The surface this binder covers is a group of strands rich in aromatic and aliphatic side chains, bordered by loops and a short polar stretch of helix. It belongs to the putative protein LOC100168286 of the pea aphid, Acyrthosiphon pisum.

Target sequence: MNMIKTSLSLVSVVLALTFSTTSAQRFDIDSLRESIPGEPGQDYPIFSFVPDTSFTCQGNDRVDGGYYADTETNCQAFHICASADEVGFLTKYSFLCPNGTLFNQNYFICDWWFNFDCSVAPSLYSLNDAVAAEREANNPPTVNRRN

The starting design is a 69-residue minibinder: QVRVFPRAFRDRRGRIVRIRVYIELLDDDDDDDDVLDARVGVEFEDGTPETAEQLARAQQMVAGVVVEQ

Structure prediction before any mutation:
């Protein structure tokens, strides 16, 4: 009993470290296949990292604090364009929605892929203007440029 | 500087899980290119996650974070 426990501890630690990340990813994908509609990688993306895409925050239609689904990733990635320094340059903060979900540009959440049509996301980017307008209306009015 | 981004995702029970993602840009990334070094943290708005699934999915969202100029 104790000898088996000791042997399992040493071997299990090494094997668990080498297989746990692979097993965790396979378990997640297998779990999704059983619990939501669609085939992983075909009906919804399963990226492990944000892919390189042509999205940029340096466009005329980007606003500070804006959220943008990336259609080149089937909306699994989304970007927040926000100033990190000053001077009006927008830094790109890129995120992945969890596997099986896409950034729903209408509600600004990661939602199940069957709840959102990624192809309409660019037509919804202007919703970011309402968020900016709401923020501007809620700001204390006056301190900035006159000083 | 630390930026805080509210995020949300839908879980398998249809509930909206709300988190805050904290991103602190690190100062000594001037090697090359547009990718910045950052420290990333996450906090659930309603305290701790209700399930291991919610925790794992929040971790998926933040594990891929990339910051670029």
């Amino acid at each position: 009993m104790n000898m088996i426990k000791t042997s399992l501890s040493l071997v299990s630690v090494v094997l668990a470290l080498t297989f746990s990340t692979t097993s965790a990813q396979r378990f997640d994908i297998d779990s999704l296949r059983e619990s939501i509609p669609g085939e992983p990688g075909q009906d919804y993306p399963i990226f492990s990292f944000v892919p390189d895409t042509s999205f940029t925050c340096q466009g005329n239609d980007r606003v500070d604090g804006g959220y943008y689904a990336d259609t080149e990733t089937n909306c699994q990635a989304f970007h927040i364009c926000a100033s990190a320094d000053e001077v009006g340059f927008l830094t790109k903060y890129s995120f992945l929605c969890p596997n099986g979900t896409l950034f729903n540009q209408n509600y600004f959440i990661c939602d199940w892929w069957f709840n959102f049509d990624c192809s309409v996301a660019p037509s919804l980017y202007s919703l970011n203007d309402a968020v900016a307008a709401e923020r501007e209306a809620n700001n204390p009015p006056t301190v900035n440029r006159r000083n | 500087q630390v930026r805080v981004f509210p995020r949300a995702f839908r879980d398998r029970r249809g509930r909206i899980v709300r988190i805050r993602v904290y991103i602190e840009l690190l100062d000594d990334d001037d090697d090359d290119d547009d990718v910045l070094d950052a420290r990333v943290g996450v906090e659930f708005e309603d305290g701790t996650p209700e399930t291991a699934e919610q925790l794992a999915r929040a971790q998926q969202m933040v594990a891929g974070v990339v910051v670029e100029q």

The binder's first strand pairs with the target's backbone at C110, and its fourth strand pairs at K92 and S94. Side chains from the binder's strands cover the target's F78, I80, Y93 and F95, while its helix meets D28, P98 and N99. All structures and binding effects described here come from computation, and none has been measured. Each mutant is compared with the working design, the best up to that point.

The first mutant combines V42P and G64N. The binder's V42, in the third strand, has no lasting contact with the target, and its loop residue G64 only grazes the target's V50 and S94. When both mutations are applied, binding is predicted to weaken, and the pair is dropped. N64 hydrogen-bonds to the backbone of the target's S48 and rests against L96, but the binder's F5 and M61 lose touch with F95 and C110, respectively. P42 stays clear of the target. Proline lacks a backbone NH and may disturb its own strand.

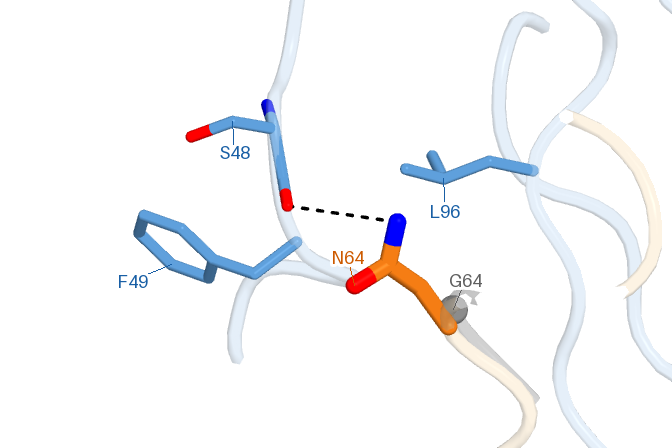
G64N beside the target's S48, F49 and L96, with the old side chain in gray, the new one in orange and the target's residues in blue. Each close-up shows one of several predicted models, with close polar atoms joined by dashes; the discussion ignores those that don't recur across predictions.

Next comes G64N alone, replacing the same lightly engaged glycine. Were the binder to take on this mutation, the predicted result would be no real change in binding, so it is not kept. N64 again reaches the target's S48 backbone and L96, and also meets F49, while the binder shifts and its F5 leaves F95. The comparison points to V42P as the likely liability in the previous mutant.

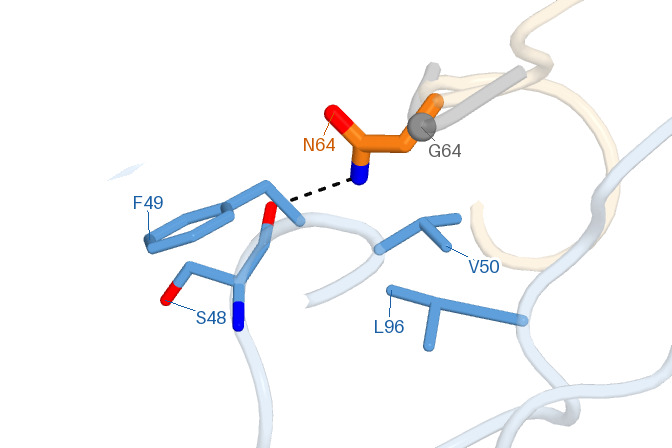
G64N with the target's S48, F49, V50 and L96.

V21I and R57E come together. The binder's V21, in the second strand, touches the target's F95. Its helical R57 forms a salt bridge with D28, lies against P98 and W112, and hydrogen-bonds to the N99 backbone. If the binder takes on both, its predicted engagement is preserved, and neither is adopted. I21 still touches F95, while E57 retains only P98. The binder's Q60 trades its bond to D28 for another to N99, and its M61 gains F78. Such adjustments may offset the lost salt bridge.

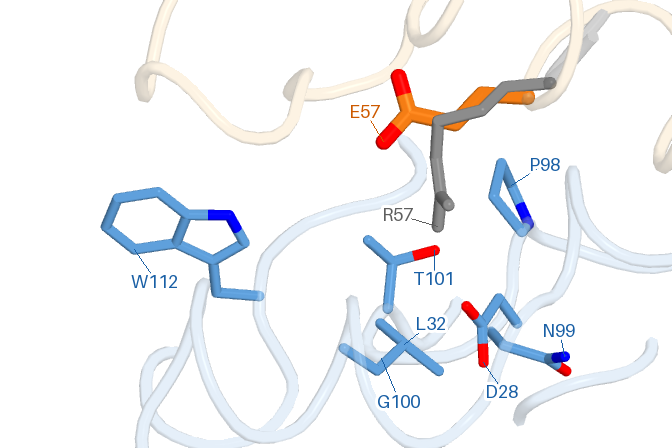
R57E among the target's D28, P98, N99 and W112.

Another mutant pairs F5L with Q60N. The binder's F5, in the first strand, sits against the target's I80, Y93 and F95. Its helical Q60 hydrogen-bonds to D28 and the N99 backbone and leans on P98. What the pair does in the prediction is reduce binding sharply, and it is discarded. L5 keeps the phenylalanine's partners, but N60 is left only brushing the target. An amide one methylene shorter probably cannot span the gap, although the smaller side chain at position 5 may share the blame.

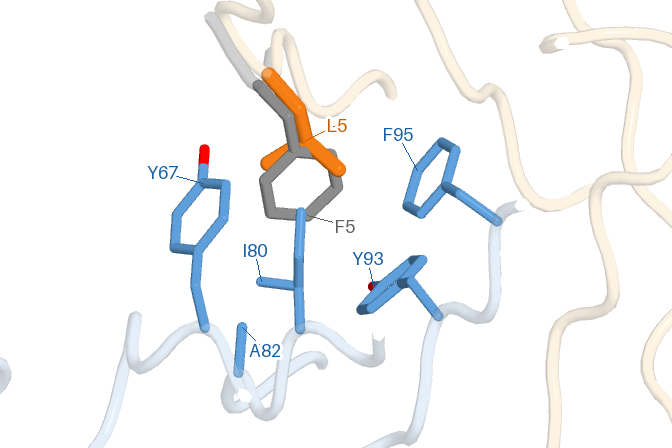
F5L against the target's I80, Y93 and F95.

R7W replaces a first-strand arginine that lies against the target's Y67 and F78. When it is applied, modelled binding strengthens, and this mutant becomes the working design. W7 contacts F78 and C110. Elsewhere the binder's F5 exchanges F95 for A82, its Q60 lets go of D28, and its M61 leaves C110. The likely reason for the gain is that this hydrophobic patch accepts an uncharged side chain more readily than a guanidinium group, which is costly to strip of water.

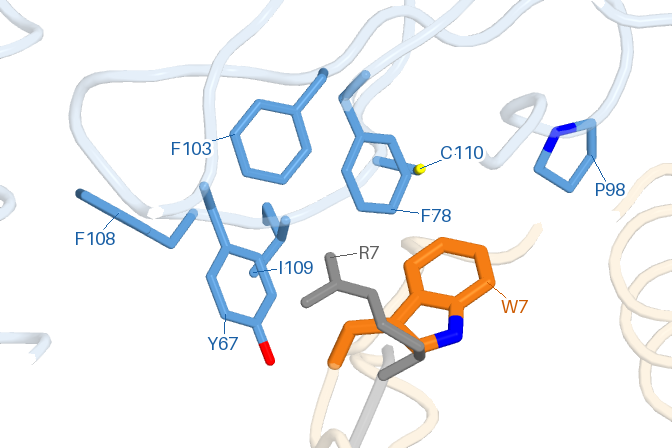
R7W with the target's Y67, F78 and C110.

R12K alters the loop after the first strand. In the working design, R12 forms a salt bridge with the target's D28, hydrogen-bonds to S31 and touches W112. With lysine there, no change in binding is expected, and arginine stays. K12 gives up the salt bridge but bonds to S31 and S35 and still lies along W112. Either long, basic side chain seems to suit this polar border.

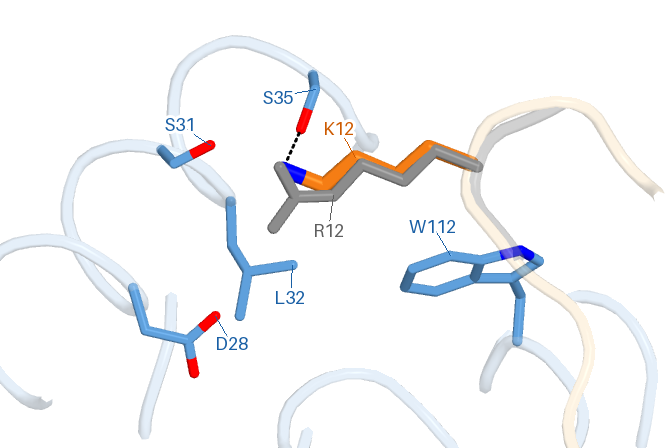
R12K near the target's D28, S31, S35 and W112.

W7M is then combined with G64N. The binder's W7 touches the target's F78 and C110, and its G64 skims V50 and S94. If the binder takes on both, its predicted engagement is enhanced, and both enter the working design. M7 fits against F78 and F95, while N64 bonds to the S48 backbone and touches F49. The binder's R12 gains a bond to S35, its Q60 regains D28, and its M61 reaches F78. Flexible methionine may fit between the aromatic rings better than a rigid indole. Since G64N alone made little difference earlier, W7M is the likelier contributor.

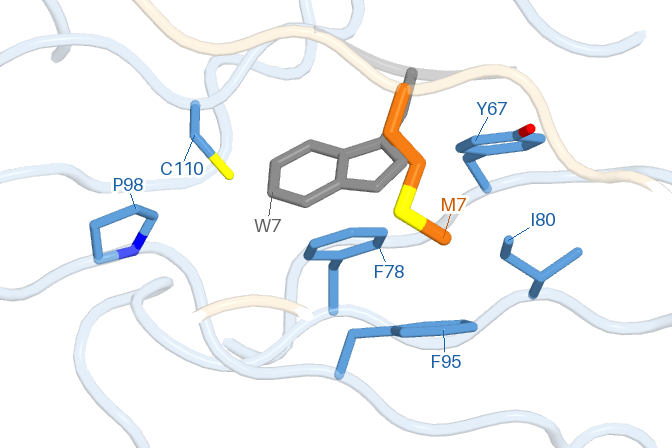
W7M among the target's F78, F95 and C110.

F5M and E68L form the next mutant. The binder's F5 now touches the target's I80, A82 and Y93, and its fourth-strand E68 holds K92 through both backbone pairing and a salt bridge. The computed effect is to leave binding about as it was, so neither is kept. M5 covers I80, Y93 and F95. L68 keeps the backbone pairing and lies along K92, suggesting that nonpolar contact with the lysine can stand in for charge pairing.

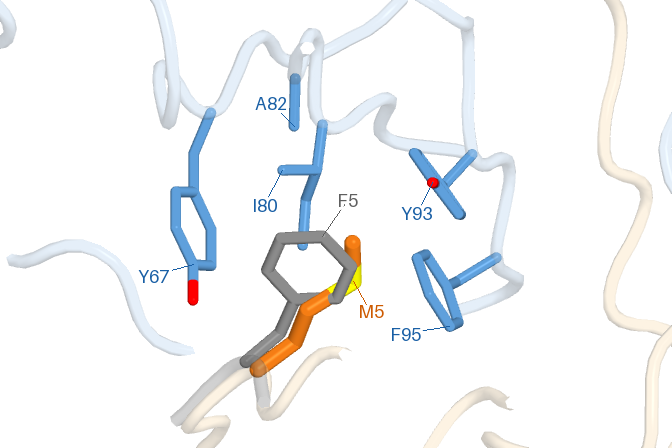
F5M beside the target's I80, A82, Y93 and F95.

L25I changes a second-strand leucine that only brushes the target's A84 and Y93. When it is applied, predicted binding persists unchanged, and leucine stays. I25 skims the same residues and T91, while the binder's R12 loses its bond to S35. Neither isomer appears close enough to bury much surface.

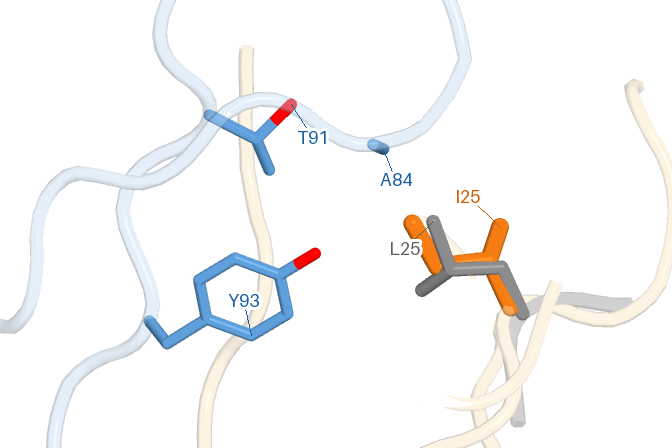
L25I near the target's A84, T91 and Y93.

Q69M replaces the binder's C-terminal glutamine, which rests on the target's F89 and T91. Were the binder to take it on, the expected result would be much the same binding, so it is set aside. M69 touches only F89. Added hydrophobicity probably earns little at a chain end.

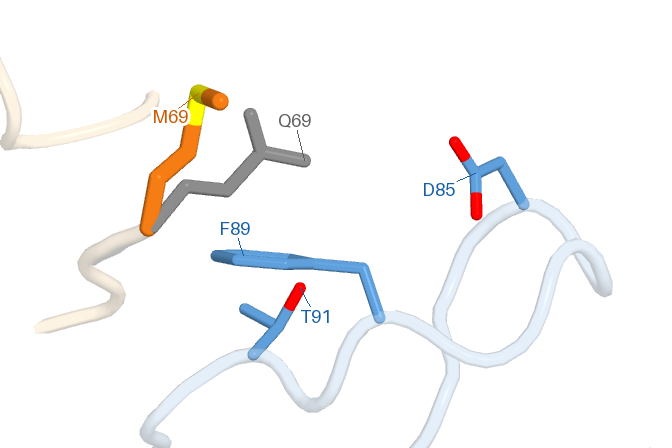
Q69M with the target's F89 and T91.

R12N revisits the loop arginine, now hydrogen-bonded to the target's S31 and S35 and lying against W112. If the binder takes on asparagine, its modelled engagement is preserved, and the working design stands. N12 loses the hydrogen bonds and hardly reaches W112, which the binder's R57 now contacts. Bonds at this border may be worth little because water can replace them.

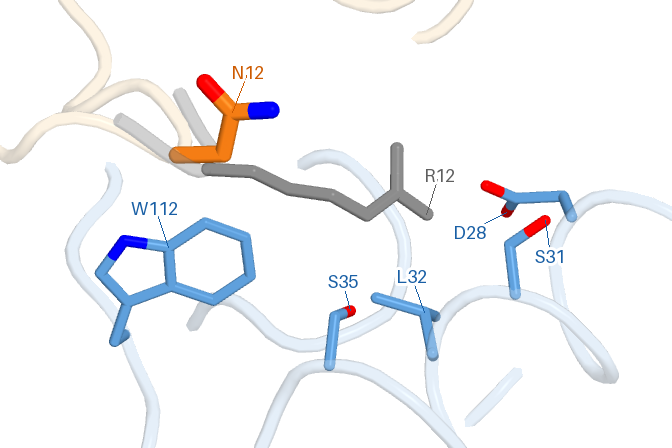
R12N near the target's S31, S35 and W112.

Q1G and E45D alter two loop positions. The binder's Q1 hydrogen-bonds to the backbone of the target's A84, while its E45 has no persistent partner on the target. Together they leave predicted binding as it was, and neither is carried forward. Neither G1 nor D45 holds a contact, so the N-terminal hydrogen bond looks dispensable.

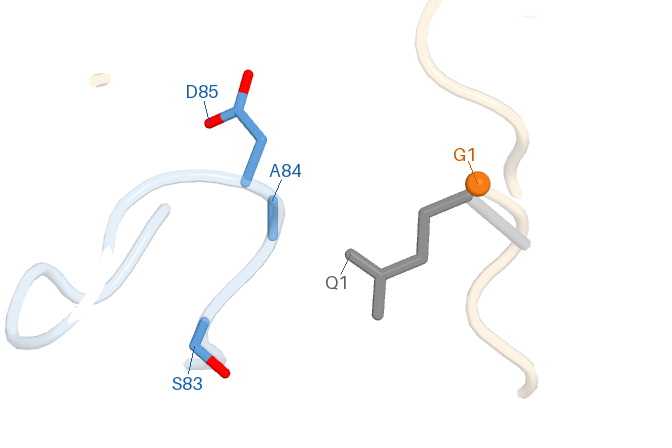
Q1G beside the target's S83, A84 and D85.

M7L replaces the methionine that lies against the target's F78 and F95. When it is applied, binding is expected to hold steady, and methionine remains. L7 keeps both partners and adds Y67. The patch seems to accept a medium-sized nonpolar side chain with or without sulfur.

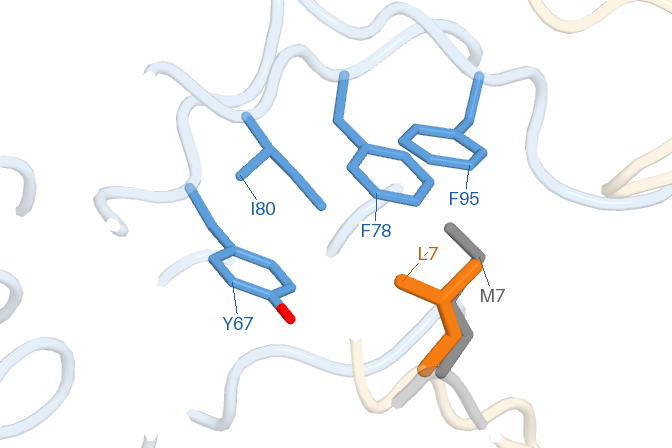
M7L among the target's Y67, F78 and F95.

Q1F and L25Y change the glutamine bonded to the target's A84 backbone and the leucine that grazes A84 and Y93. Were the binder to take on both, the predicted result would be a loss of binding, so they are rejected. F1 rests on A84 without the hydrogen bond, and Y25 merely skims Y93. The binder shifts, and its I23 loses the target's F95. Since Q1G gave up the same bond without evident cost, the added bulk is the likelier cause, though either ring could be responsible.

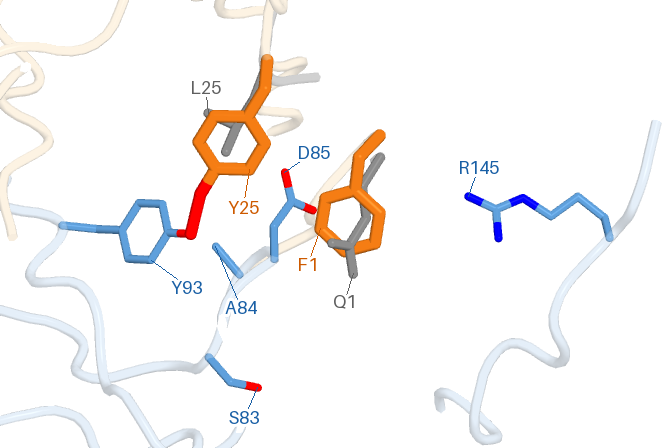
Q1F and L25Y near the target's S83, A84, D85 and Y93.

D11E is paired with R12K. The binder's D11, at the end of the first strand, bonds through its backbone to the target's W112, and its R12 contacts S31, S35 and W112. With both mutations, predicted engagement is preserved, and neither is adopted. E11 keeps the backbone bond, which needs no particular side chain, and K12 keeps the arginine's partners. The binder's I16 gains the target's I109 as its F9 loses C110.

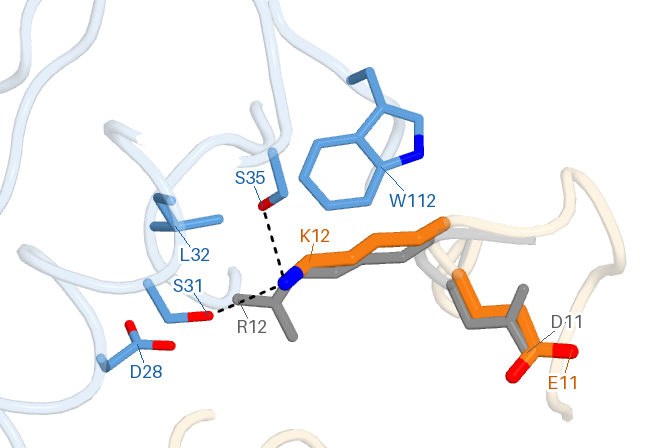
D11E and R12K with the target's S31, S35 and W112.

A8T changes a first-strand alanine that touches the target's I109 and pairs with the C110 backbone. What it does in the model is leave binding essentially unaltered, so alanine stays. T8 preserves both interactions, as befits a residue comfortable in strands. The binder's V2, V4 and P6 also pick up N139 or T142 in the target's C-terminal stretch, a gain that the local contacts do not explain.

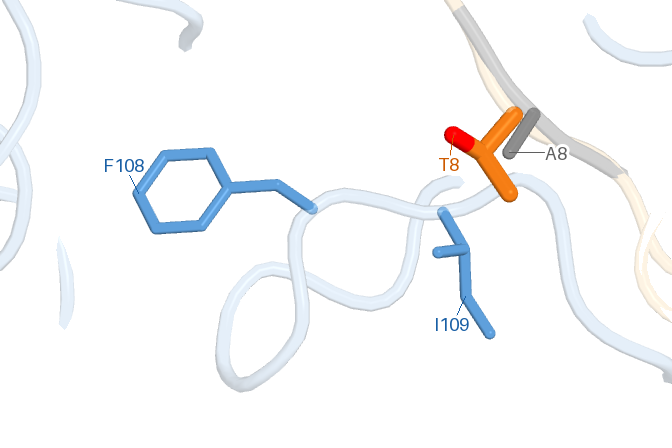
A8T beside the target's F108 and I109.

N64R comes with V67Q. The binder's N64 bonds to the target's S48 backbone and touches F49, and its fourth-strand V67 sits against Y93. When both are applied, predicted binding weakens, and the pair is dropped. R64 keeps F49 but not the hydrogen bond, and Q67 has no stable contact. The binder moves: its F9 and M61 leave C110, F9 meets P98, and its V66 leaves V50. Replacing a strand-favoring hydrophobe beside Y93 with a polar residue is a plausible cause, but the bulky arginine may also contribute.

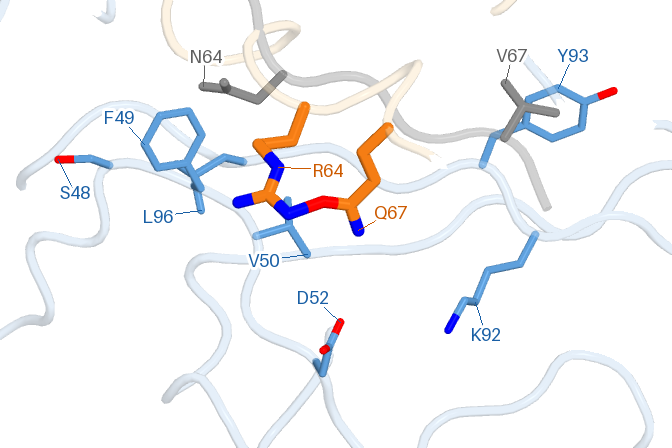
N64R and V67Q with the target's S48, F49, V50 and Y93.

R57Y replaces the helical arginine that forms a salt bridge with the target's D28, touches P98 and bonds to the N99 backbone. Were the binder to take it on, no appreciable change in binding would be expected, and arginine is retained. Y57 lies against P98 and W112 without the polar links, and the binder's Q60 also loses D28. As with R57E, the salt bridge appears expendable while contact with P98 remains.

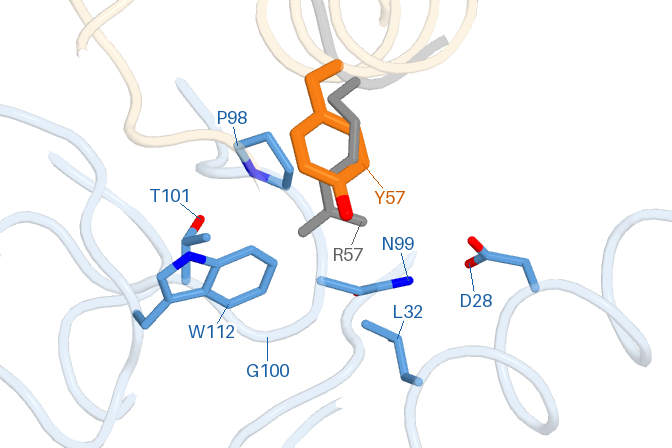
R57Y among the target's D28, P98, N99 and W112.

N64G removes the asparagine that bonds to the target's S48 backbone and touches F49. If the binder returns to glycine, its computed engagement is about the same, and the working design keeps N64. G64 once more only grazes V50 and S94. The asparagine's contacts thus appear to add little, which supports crediting the earlier joint gain to W7M.

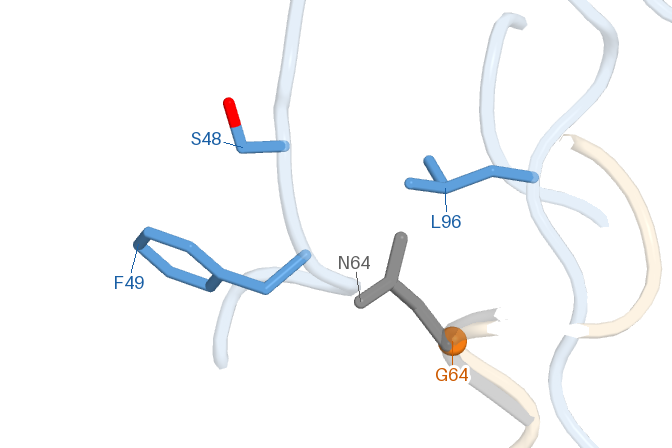
N64G near the target's S48, F49 and L96.

The best design overall is the one produced by W7M with G64N, which differs from the start by R7M and G64N. It is predicted to bind far better than the starting design, and its interface is modelled with confidence.

Final sequence: QVRVFPMAFRDRRGRIVRIRVYIELLDDDDDDDDVLDARVGVEFEDGTPETAEQLARAQQMVANVVVEQ

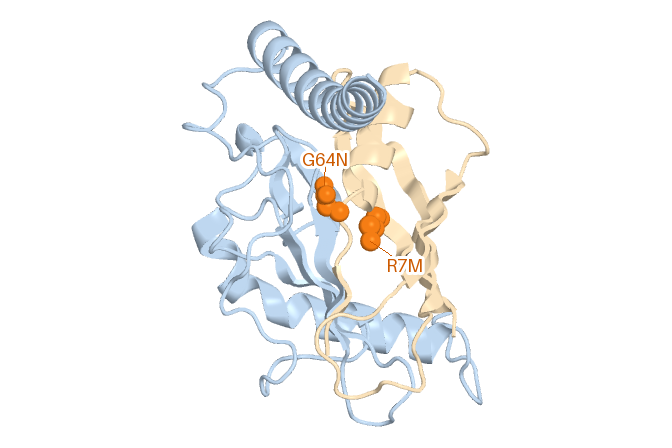
The whole final complex, with the target in pale blue, the binder in pale orange and the side chains that differ from the start as orange spheres.

Against this target, the predictions favor a binder that pairs with the backbone at C110, K92 and S94 and covers the neighboring hydrophobic surface with nonpolar side chains. Binder position 7 gives the clearest lesson: beside the target's F78 and F95, methionine or leucine does best, tryptophan less well and arginine least well. The binder's F5, I23, M61, V65 and V67 complete the cover, and methionine appears acceptable at position 5. Glutamine is the safer choice at binder position 60, where it reaches the target's P98 and N99, though this evidence comes from a double mutant.

The predictions are tolerant at the margins. Binder positions 12, 57 and 68 can give up their salt bridges, and position 64 accepts glycine or asparagine. They disfavor proline at position 42 in the third strand, along with three combinations whose members are not tested singly: F5L with Q60N, aromatic rings at both 1 and 25, and N64R with V67Q.